Side-chain replacements in a minibinder against the flavin reductase RutF

The target was RutF, an NADH-FMN oxidoreductase of the flavin reductase (DIM6/NTAB) family from Actinomycetes, or possibly one domain of it: MAHMAAPVSVITAARDGVGSGATVSALMSLSMTPEMLVVALDRTSATLEVIRNSRRFGVNILAVDQLDLAMHFASKVPEKFADLAWHLESGVPRLAGVSGWVRCTVERIQPGGDHVLVSGLVETAHHDPAQSPMTYHGRTFGTHAPR

The starting design was a minibinder of 83 residues: SRERFEYFERESERLLREAENGEISLNEALERQVALIREFDPDVADVVRRILDKEKKRPGFDEDAGEMLTEIQIYAYNKLFLS

Co-folded model of the target and the binder:
């Protein structure tokens, strides 16, 4: 197949109990032993700055019917955590109703052009088998779609 | 079908490109995207309309409208072609 599918996710972090989050589609497995993943965040992301401080982050794999969350966390509106269901899980914000949840410790933060690559060691992972993930198909919409 | 998918993909890419190039406003691109989705499935279009109207009320929406169009296109592809 000429195209790859990636889950649409919201990356979350908190500083002093105040949550931050950003929608991404550049998420990949890095290692199985130890279990690690990599996420790409826009270098100007407010959530990236929270992650630099907290050294921990969450991956909230969105369900196919969570367009509202995908749009909300793709925006630059402030105070993104008002009026939605979430809780802190070991200091990391976890969104309600997501298809999957992964909580990570930062291992490495590395520049990658207009994005920054954040490598994480997986602390815990959970998947809701009753929900289908929302997926991004990069070839379908060309290479100039923002993410 | 493959023919319907290629039409949706081509038209969606055109809307995004035209909005990015300033040939149409972001608001016009969003409206035409919803209309395109409605050609395929009016129930999916109704969900998008409701969510978009809610998000338009948030401060700073205009600065994020390009990202909103992309998210709508991703959602619509999932709902219309990945069932």
């Amino acid at each position: 197949m000429a195209h790859m599918a990636a889950p649409v996710s919201v990356i979350t972090a908190a500083r002093d109990g105040v949550g931050s989050g950003a929608t991404v589609s550049a998420l990949m497995s890095l290692s199985m032993t130890p279990e690690m993943l990599v996420v790409a965040l826009d270098r100007t992301s407010a959530t990236l700055e929270v992650i630099r401080n907290s050294r921990r982050f969450g991956v909230n794999i969105l369900a196919v019917d969570q367009l509202d969350l995908a749009m909300h966390f793709a925006s630059k509106v402030p105070e993104k955590f008002a009026d939605l269901a979430w809780h802190l899980e070991s200091g990391v914000p976890r969104l309600a109703g997501v298809s999957g949840w992964v909580r990570c410790t930062v291992e490495r933060i590395q520049p990658g052009g207009d994005h920054v690559l954040v490598s994480g060691l997986v602390e815990t992972a959970h998947h809701d088998p009753a929900q289908s993930p929302m997926t991004y198909h990069g070839r379908t919409f060309g290479t100039h779609a923002p993410r | 079908s493959r023919e319907r998918f290629e039409y949706f993909e081509r038209e969606s890419e055109r809307l995004l490109r035209e909005a990015e190039n300033g040939e149409i406003s972001l608001n016009e691109a969003l409206e035409r995207q919803v209309a395109l989705i409605r050609e395929f499935d009016p129930d999916v279009a109704d969900v998008v309309r409701r969510i978009l109207d809610k998000e338009k009320k948030r401060p700073g929406f205009d600065e994020d409208a390009g990202e909103m169009l992309t998210e709508i296109q991703i959602y619509a592809y999932n709902k219309l072609f990945l069932s």

The site combined a helical stretch of the target, including Leu67, Ala70, Met71 and Ala74, with the loops on either side and another loop running onward from Met134. The binder laid helix 4 across this surface, with support from helices 1 and 3. All structures here were modeled, so every effect on binding is a prediction rather than a measurement. Each variant was made from the best design so far, called the template, and compared with it.

1. We begin with Glu67→Leu in binder helix 4, where the glutamate only grazed target Ala74. The variant underperformed badly in silico and was set aside. It could not be placed on the target with confidence, and the faint original contact did not explain so large a penalty.

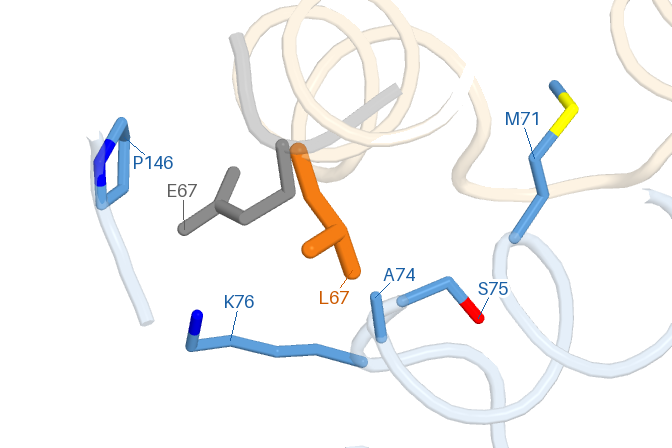
Glu67→Leu overlaid on the template's pose, with the old side chain in gray, the new one in orange, and target Met71, Ala74, Ser75, Lys76 and Pro146 in blue. Only one of the repeated predictions is pictured each time, with dashes for its possible hydrogen bonds; a bond that most other predictions lack is treated as absent in the text.

2. In helix 1, Phe5→Arg replaced a ring that rested against target Thr140. This was predicted to improve binding greatly, and the variant became the template. Arg5 made no lasting contact with the target, so no new interaction accounted for the gain. Perhaps this position near the end of the helix was exposed enough to suit a charged, well-hydrated side chain better than an aromatic one.

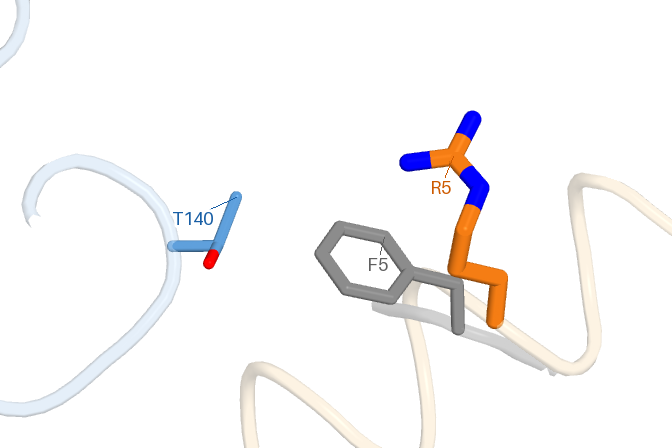
Phe5→Arg beside target Thr140.

3. Near the far end of helix 4, Leu82→Phe enlarged a side chain that lay against target His137. The result was inferior by the score, and leucine stayed. Phenylalanine met the same histidine and found no further partner, which suggested that the rigid ring added bulk without improving the fit.

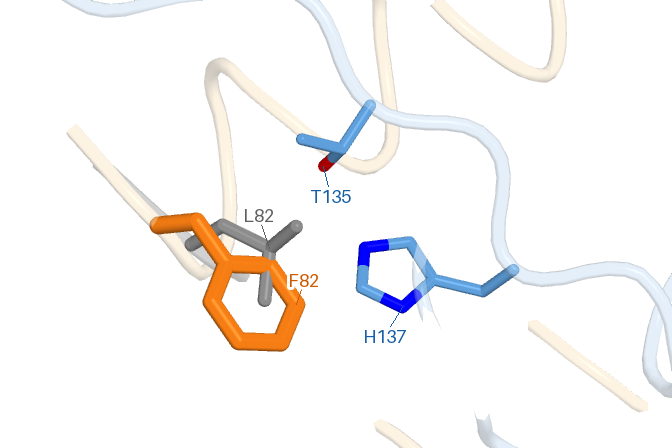
Leu82→Phe with target Thr135 and His137.

4. Tyr77→Ile changed another binder residue facing target His137, this one also touching target Phe141. It was predicted to destabilize the complex severely, so the template was kept. Ile77 held no consistent contact with the target. A short, β-branched side chain probably could not span the distance to the loop or offer the flat face of a tyrosine ring.

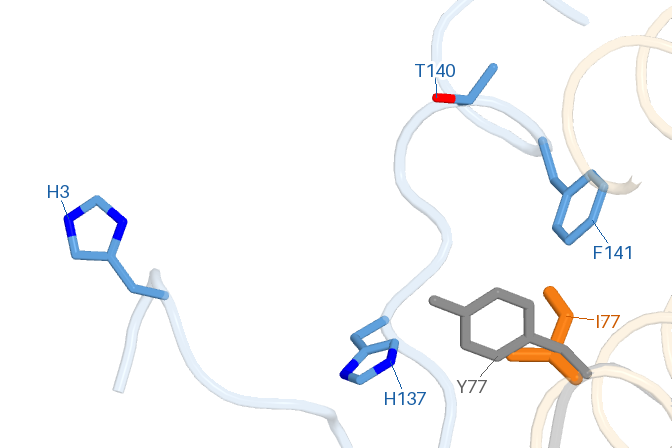
Tyr77→Ile among target His3, His137, Thr140 and Phe141.

5. Earlier in helix 4, Met68→Ile altered a residue that stretched across target Met71, Ala74 and Ser75. This variant underperformed in silico and was dropped. Isoleucine reached only Met71, and binder Asp64 also stopped packing against target Lys76. The likely cause was reach, since methionine is long and flexible whereas isoleucine carries its bulk close to the backbone.

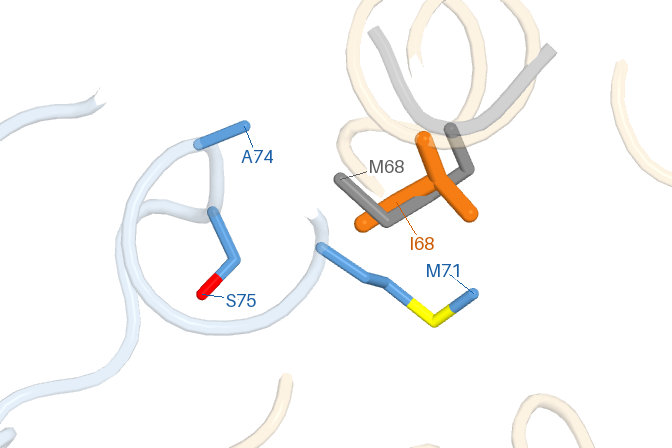
Met68→Ile with target Met71, Ala74 and Ser75.

6. Met68→Trp put a large ring in place of that same methionine, which lay along target Met71, Ala74 and Ser75. The replacement was predicted to impair binding and was not retained. Tryptophan leaned on target Met71 and hydrogen-bonded to its backbone, but missed Ala74 and Ser75. Elsewhere, binder Arg58 traded target Val77 for His72, and binder Ile72 picked up target Leu67. Size alone apparently could not substitute for a slender chain able to follow the surface.

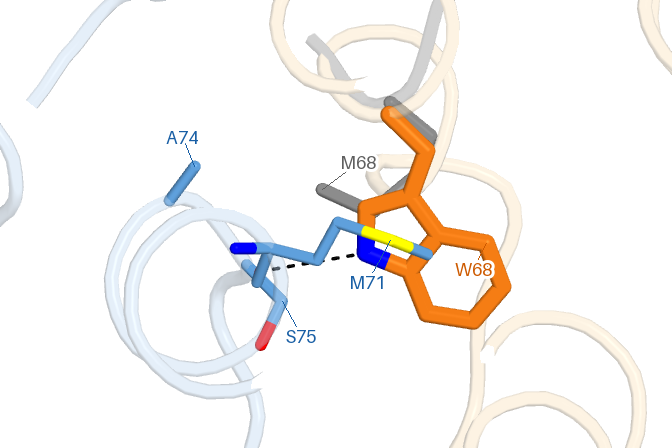
Met68→Trp with target Met71, Ala74 and Ser75.

7. Tyr75→Phe removed just the hydroxyl from a helix 4 residue that sat against target Leu67. By the score, the variant was far inferior, and tyrosine remained. The phenylalanine ring still met Leu67, so the contacts left the loss unexplained. The hydroxyl may have suited the polar surroundings near target Asp65, although no specific hydrogen bond supported that idea.

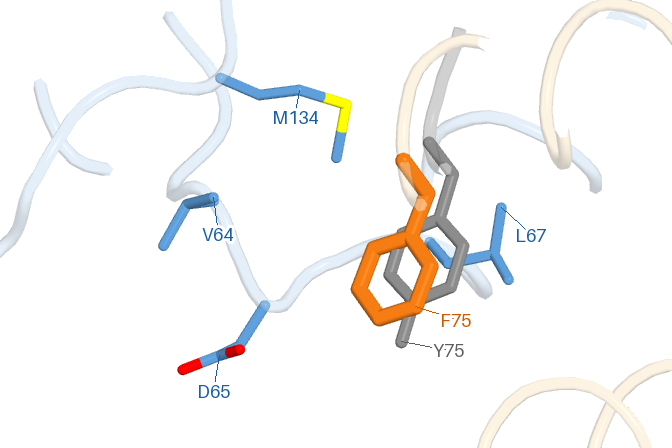
Tyr75→Phe near target Val64, Asp65, Leu67 and Met134.

8. In the middle of helix 4, Glu71→Leu replaced an acidic side chain lying against target Ala70, Met71 and Ala74. The variant outperformed the template in silico and took its place, now carrying Phe5→Arg/Glu71→Leu. Leucine kept the contacts with target Ala70 and Met71. Binder Ile74 gained target Val8, while binder Asp64 lost its packing against target Lys76. This largely nonpolar patch probably favored a side chain that could cover it without the cost of stripping water from a carboxylate.

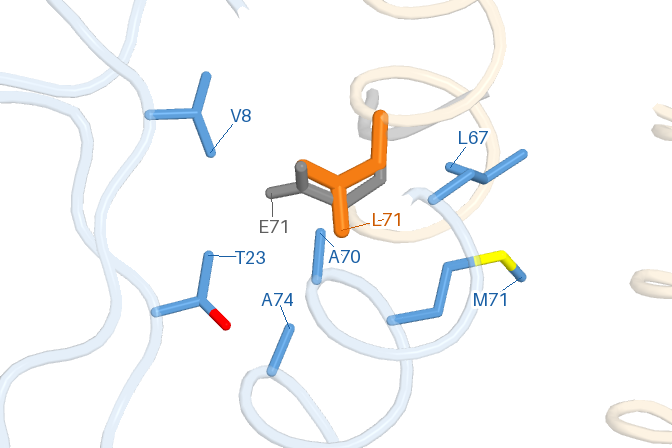
Glu71→Leu among target Val8, Thr23, Leu67, Ala70, Met71 and Ala74.

9. Over in helix 2, Leu26→Phe changed a residue with no regular partner on the target. Predicted binding was essentially unchanged, and the template stood. Phenylalanine also stayed clear of the target, and the binder seemed to accommodate the ring with neither cost nor benefit.

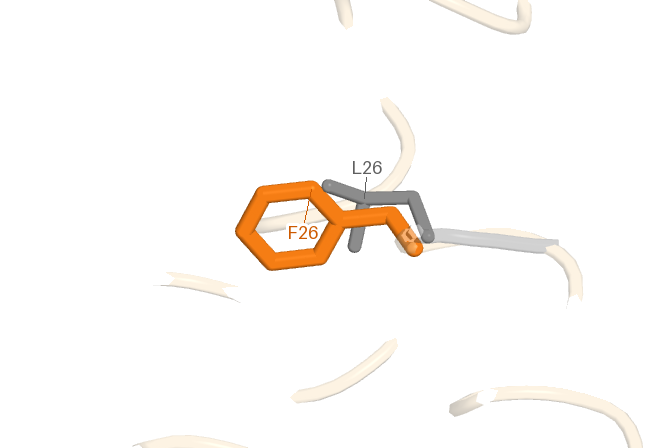
Leu26→Phe, with no target residue near enough to be drawn.

10. Asn78→Tyr took us back to helix 4. The asparagine nestled against target Val64 and Met134 and hydrogen-bonded to both the backbone and the side chain of target Thr135. The replacement was predicted to impair binding severely and was discarded. Tyrosine kept target Val64 and reached Ser132, forming a hydrogen bond there, but gave up Met134 and Thr135. Binder Ile72 gained target Met71, and the salt bridge from binder Asp64 to target Lys76 disappeared. The compact amide, which can both donate and accept hydrogen bonds, presumably matched Thr135 in a way the longer phenol could not.

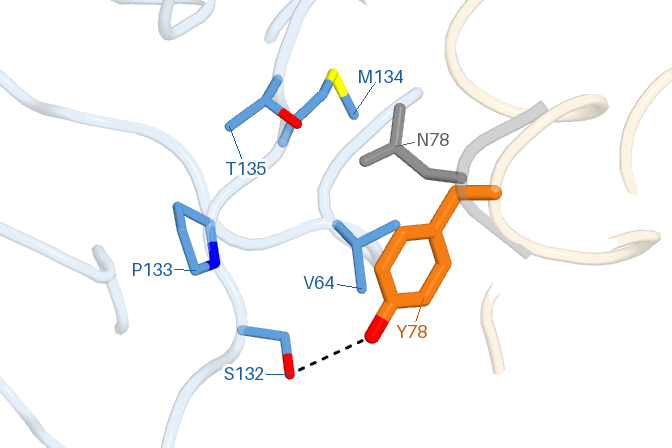
Asn78→Tyr with target Val64, Ser132, Pro133, Met134 and Thr135.

11. Glu9→Ala trimmed a helix 1 side chain that touched target Thr140. The variant was about level with the template by the score and was not adopted. Alanine only brushed Thr140, which implied that the glutamate's contact had contributed little.

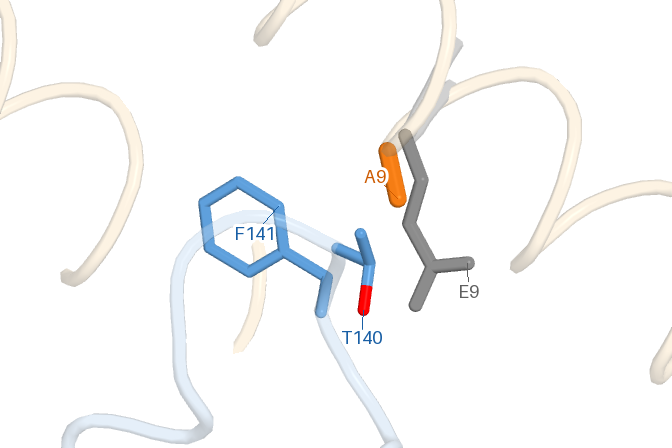
Glu9→Ala near target Thr140 and Phe141.

12. With Ile72→Val, a helix 4 residue in glancing contact with target Leu67 became one carbon smaller. The two designs performed alike in silico, so isoleucine stayed. Valine skimmed target Leu67 and Met71, and binder Ile51 lost its contact with Met71. Position 72 appeared to be packed loosely enough to tolerate a small change in volume.

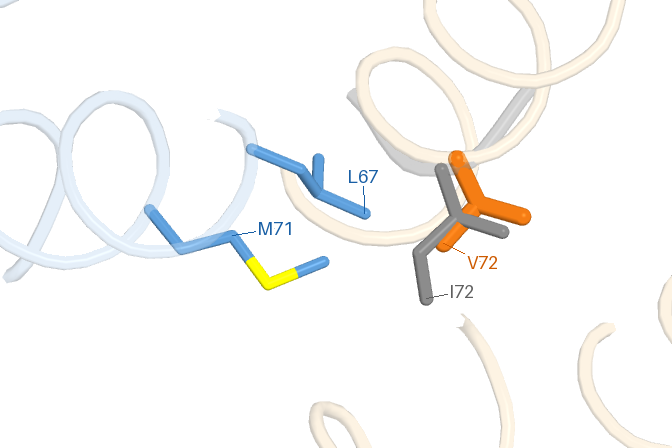
Ile72→Val beside target Leu67 and Met71.

13. Met68→Leu exchanged the binder methionine spanning target Met71, Ala74 and Ser75 for a residue of similar size. This was predicted to destabilize the complex, and methionine was kept. Leucine touched only Met71. Binder Ile72 also came against that residue, but binder Asp64 lost its salt bridge to target Lys76. Isoleucine, tryptophan and leucine had all given up Ala74 and Ser75, suggesting that methionine's unbranched shape mattered beyond its hydrophobicity.

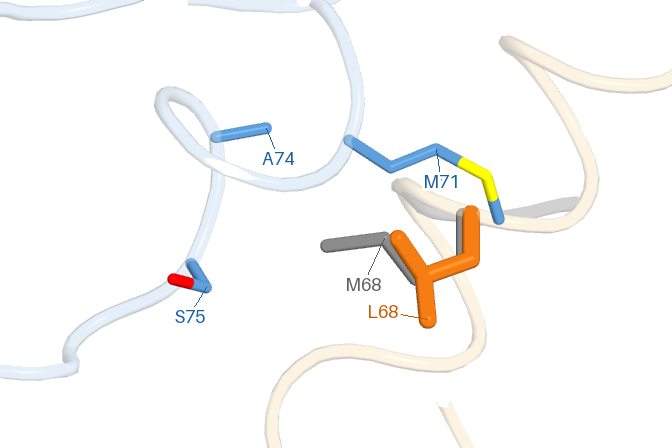
Met68→Leu with target Met71, Ala74 and Ser75.

14. In helix 3, Val48→Phe enlarged a side chain that just reached target Leu67. The variant was far inferior by the score and went no further. No reliable arrangement of the complex emerged, so there were no new contacts to interpret. One possibility was that the ring crowded the binder's own helices or their fit around target Leu67.

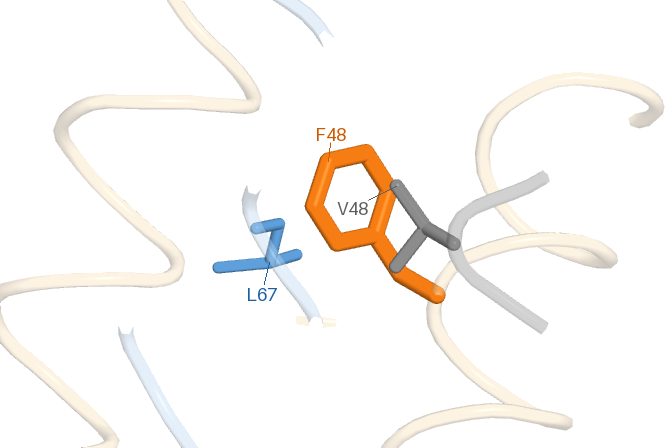
Val48→Phe near target Leu67.

15. At the start of helix 4 came Asp64→Gln. The aspartate touched target Ser75, hydrogen-bonded to the backbone of target Lys76 and formed a salt bridge with its side chain. The predicted stability of the complex hardly moved, and the template was unchanged. Glutamine simply rested against Lys76 without those polar bonds. They may have been worth little on balance, as often happens where water competes for the same groups.

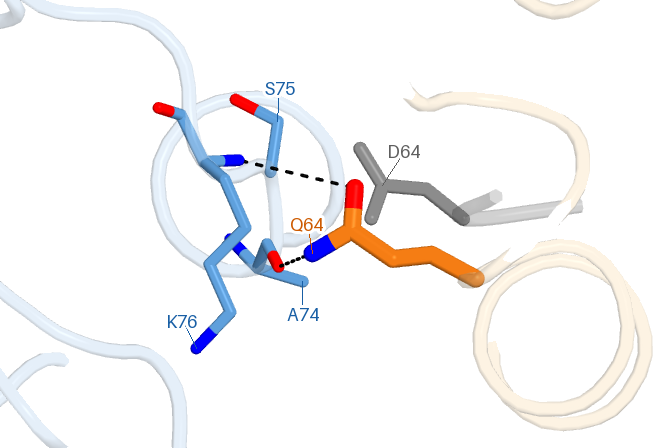
Asp64→Gln with target Ala74, Ser75 and Lys76.

16. Ile74→Thr put a smaller, more polar residue in helix 4, where isoleucine contacted target Val8, Met134 and Tyr136. In silico it roughly matched the template, which was retained. Threonine lost Val8 but held Met134 and Tyr136. Being β-branched like isoleucine, it probably preserved enough of the shape needed against that loop.

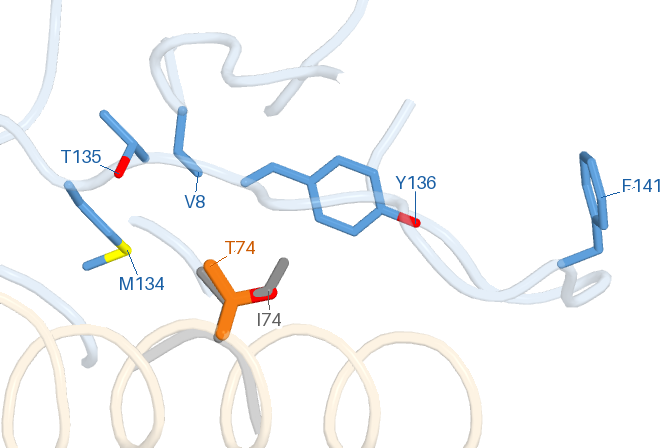
Ile74→Thr among target Val8, Met134, Thr135, Tyr136 and Phe141.

17. Asp64→Val again replaced the binder aspartate that touched target Ser75 and made polar bonds to target Lys76. The change was predicted to stabilize the complex and joined Phe5→Arg/Glu71→Leu in a new template. Valine sat against Lys76, while binder Ile51 lost contact with target Met71. Glutamine had also removed the charge and touched this lysine, with no gain, so neutrality alone seemed insufficient. A compact nonpolar group may have fitted better against the hydrocarbon part of the lysine.

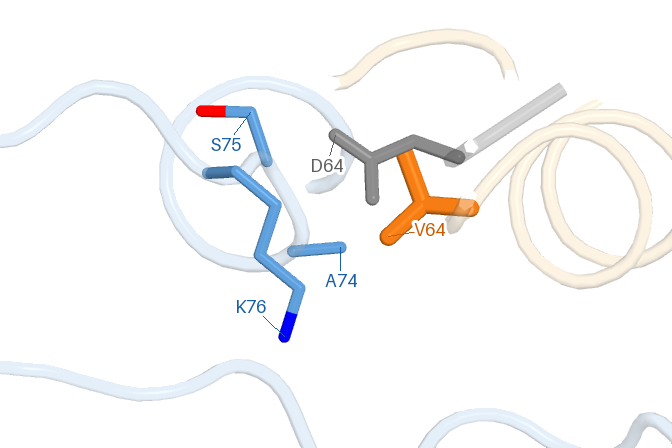
Asp64→Val with target Ala74, Ser75 and Lys76.

18. Glu9→Ser shortened the helix 1 glutamate, which in this template lightly touched target His3 and Arg139. The score was much the same, and glutamate stayed. Serine had no persistent target contact. Together with the alanine variant, this suggested that position 9 had little bearing on predicted binding.

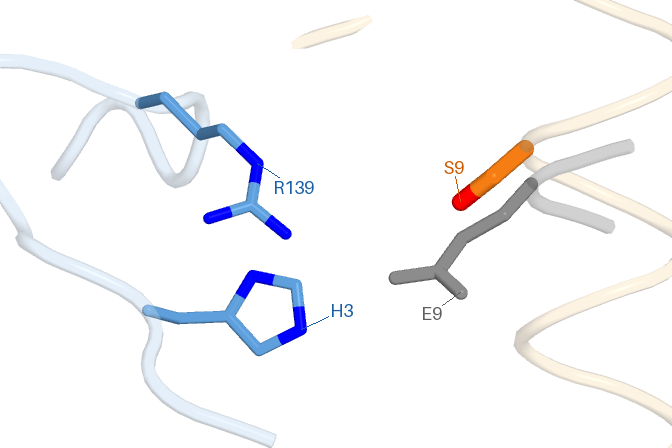
Glu9→Ser near target His3 and Arg139.

The best design of the series carried Phe5→Arg/Asp64→Val/Glu71→Leu, far outperformed the starting design in silico, and had a confidently modeled interface. Its sequence was: SRERREYFERESERLLREAENGEISLNEALERQVALIREFDPDVADVVRRILDKEKKRPGFDEVAGEMLTLIQIYAYNKLFLS

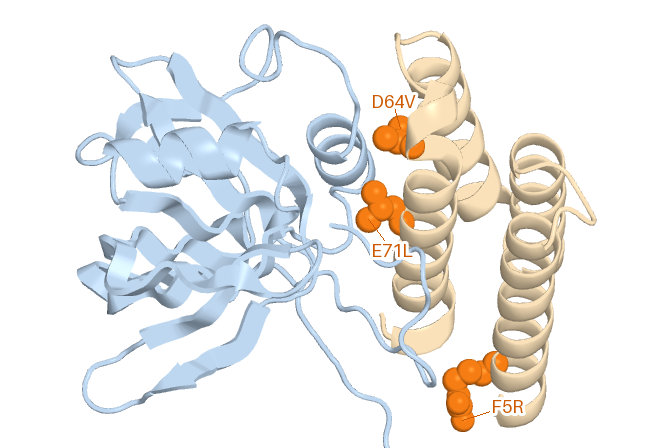
The final complex, with the target in pale blue, the binder in pale orange, and the side chains changed by Phe5→Arg/Asp64→Val/Glu71→Leu as orange spheres.

So what did this target want from a binder? The predictions favored an interface carried by helix 4, with nonpolar side chains facing the target's helical stretch and the loop after it. Leucine at binder position 71 covered target Ala70, Met71 and Pro146, a flexible methionine at 68 extended from target Met71 to Ser75, and a small valine at 64 met target Lys76. Farther along, the predictions favored keeping tyrosine at 75 against target Leu67, tyrosine at 77 and leucine at 82 against target His137, and asparagine at 78 for its hydrogen bonds to target Thr135. Position 74, against target Met134 and Tyr136, accepted either isoleucine or threonine.

Around this core, the final model showed a salt bridge from binder Lys79 to target Asp65, hydrogen bonds from binder Glu20 and Thr70 to target His144, and support from binder Ile51, Glu55 and Arg58, though none of these positions was varied. In helix 1, arginine was strongly favored over phenylalanine at position 5 even without a target partner.

The predictions argued against branched or bulky replacements for binder Met68, aromatic rings at 48, 78 and 82, isoleucine at 77, leucine in place of Glu67, and removal of the Tyr75 hydroxyl. Added hydrophobicity was predicted to help only where an aliphatic side chain replaced an acid already lying firmly against the target.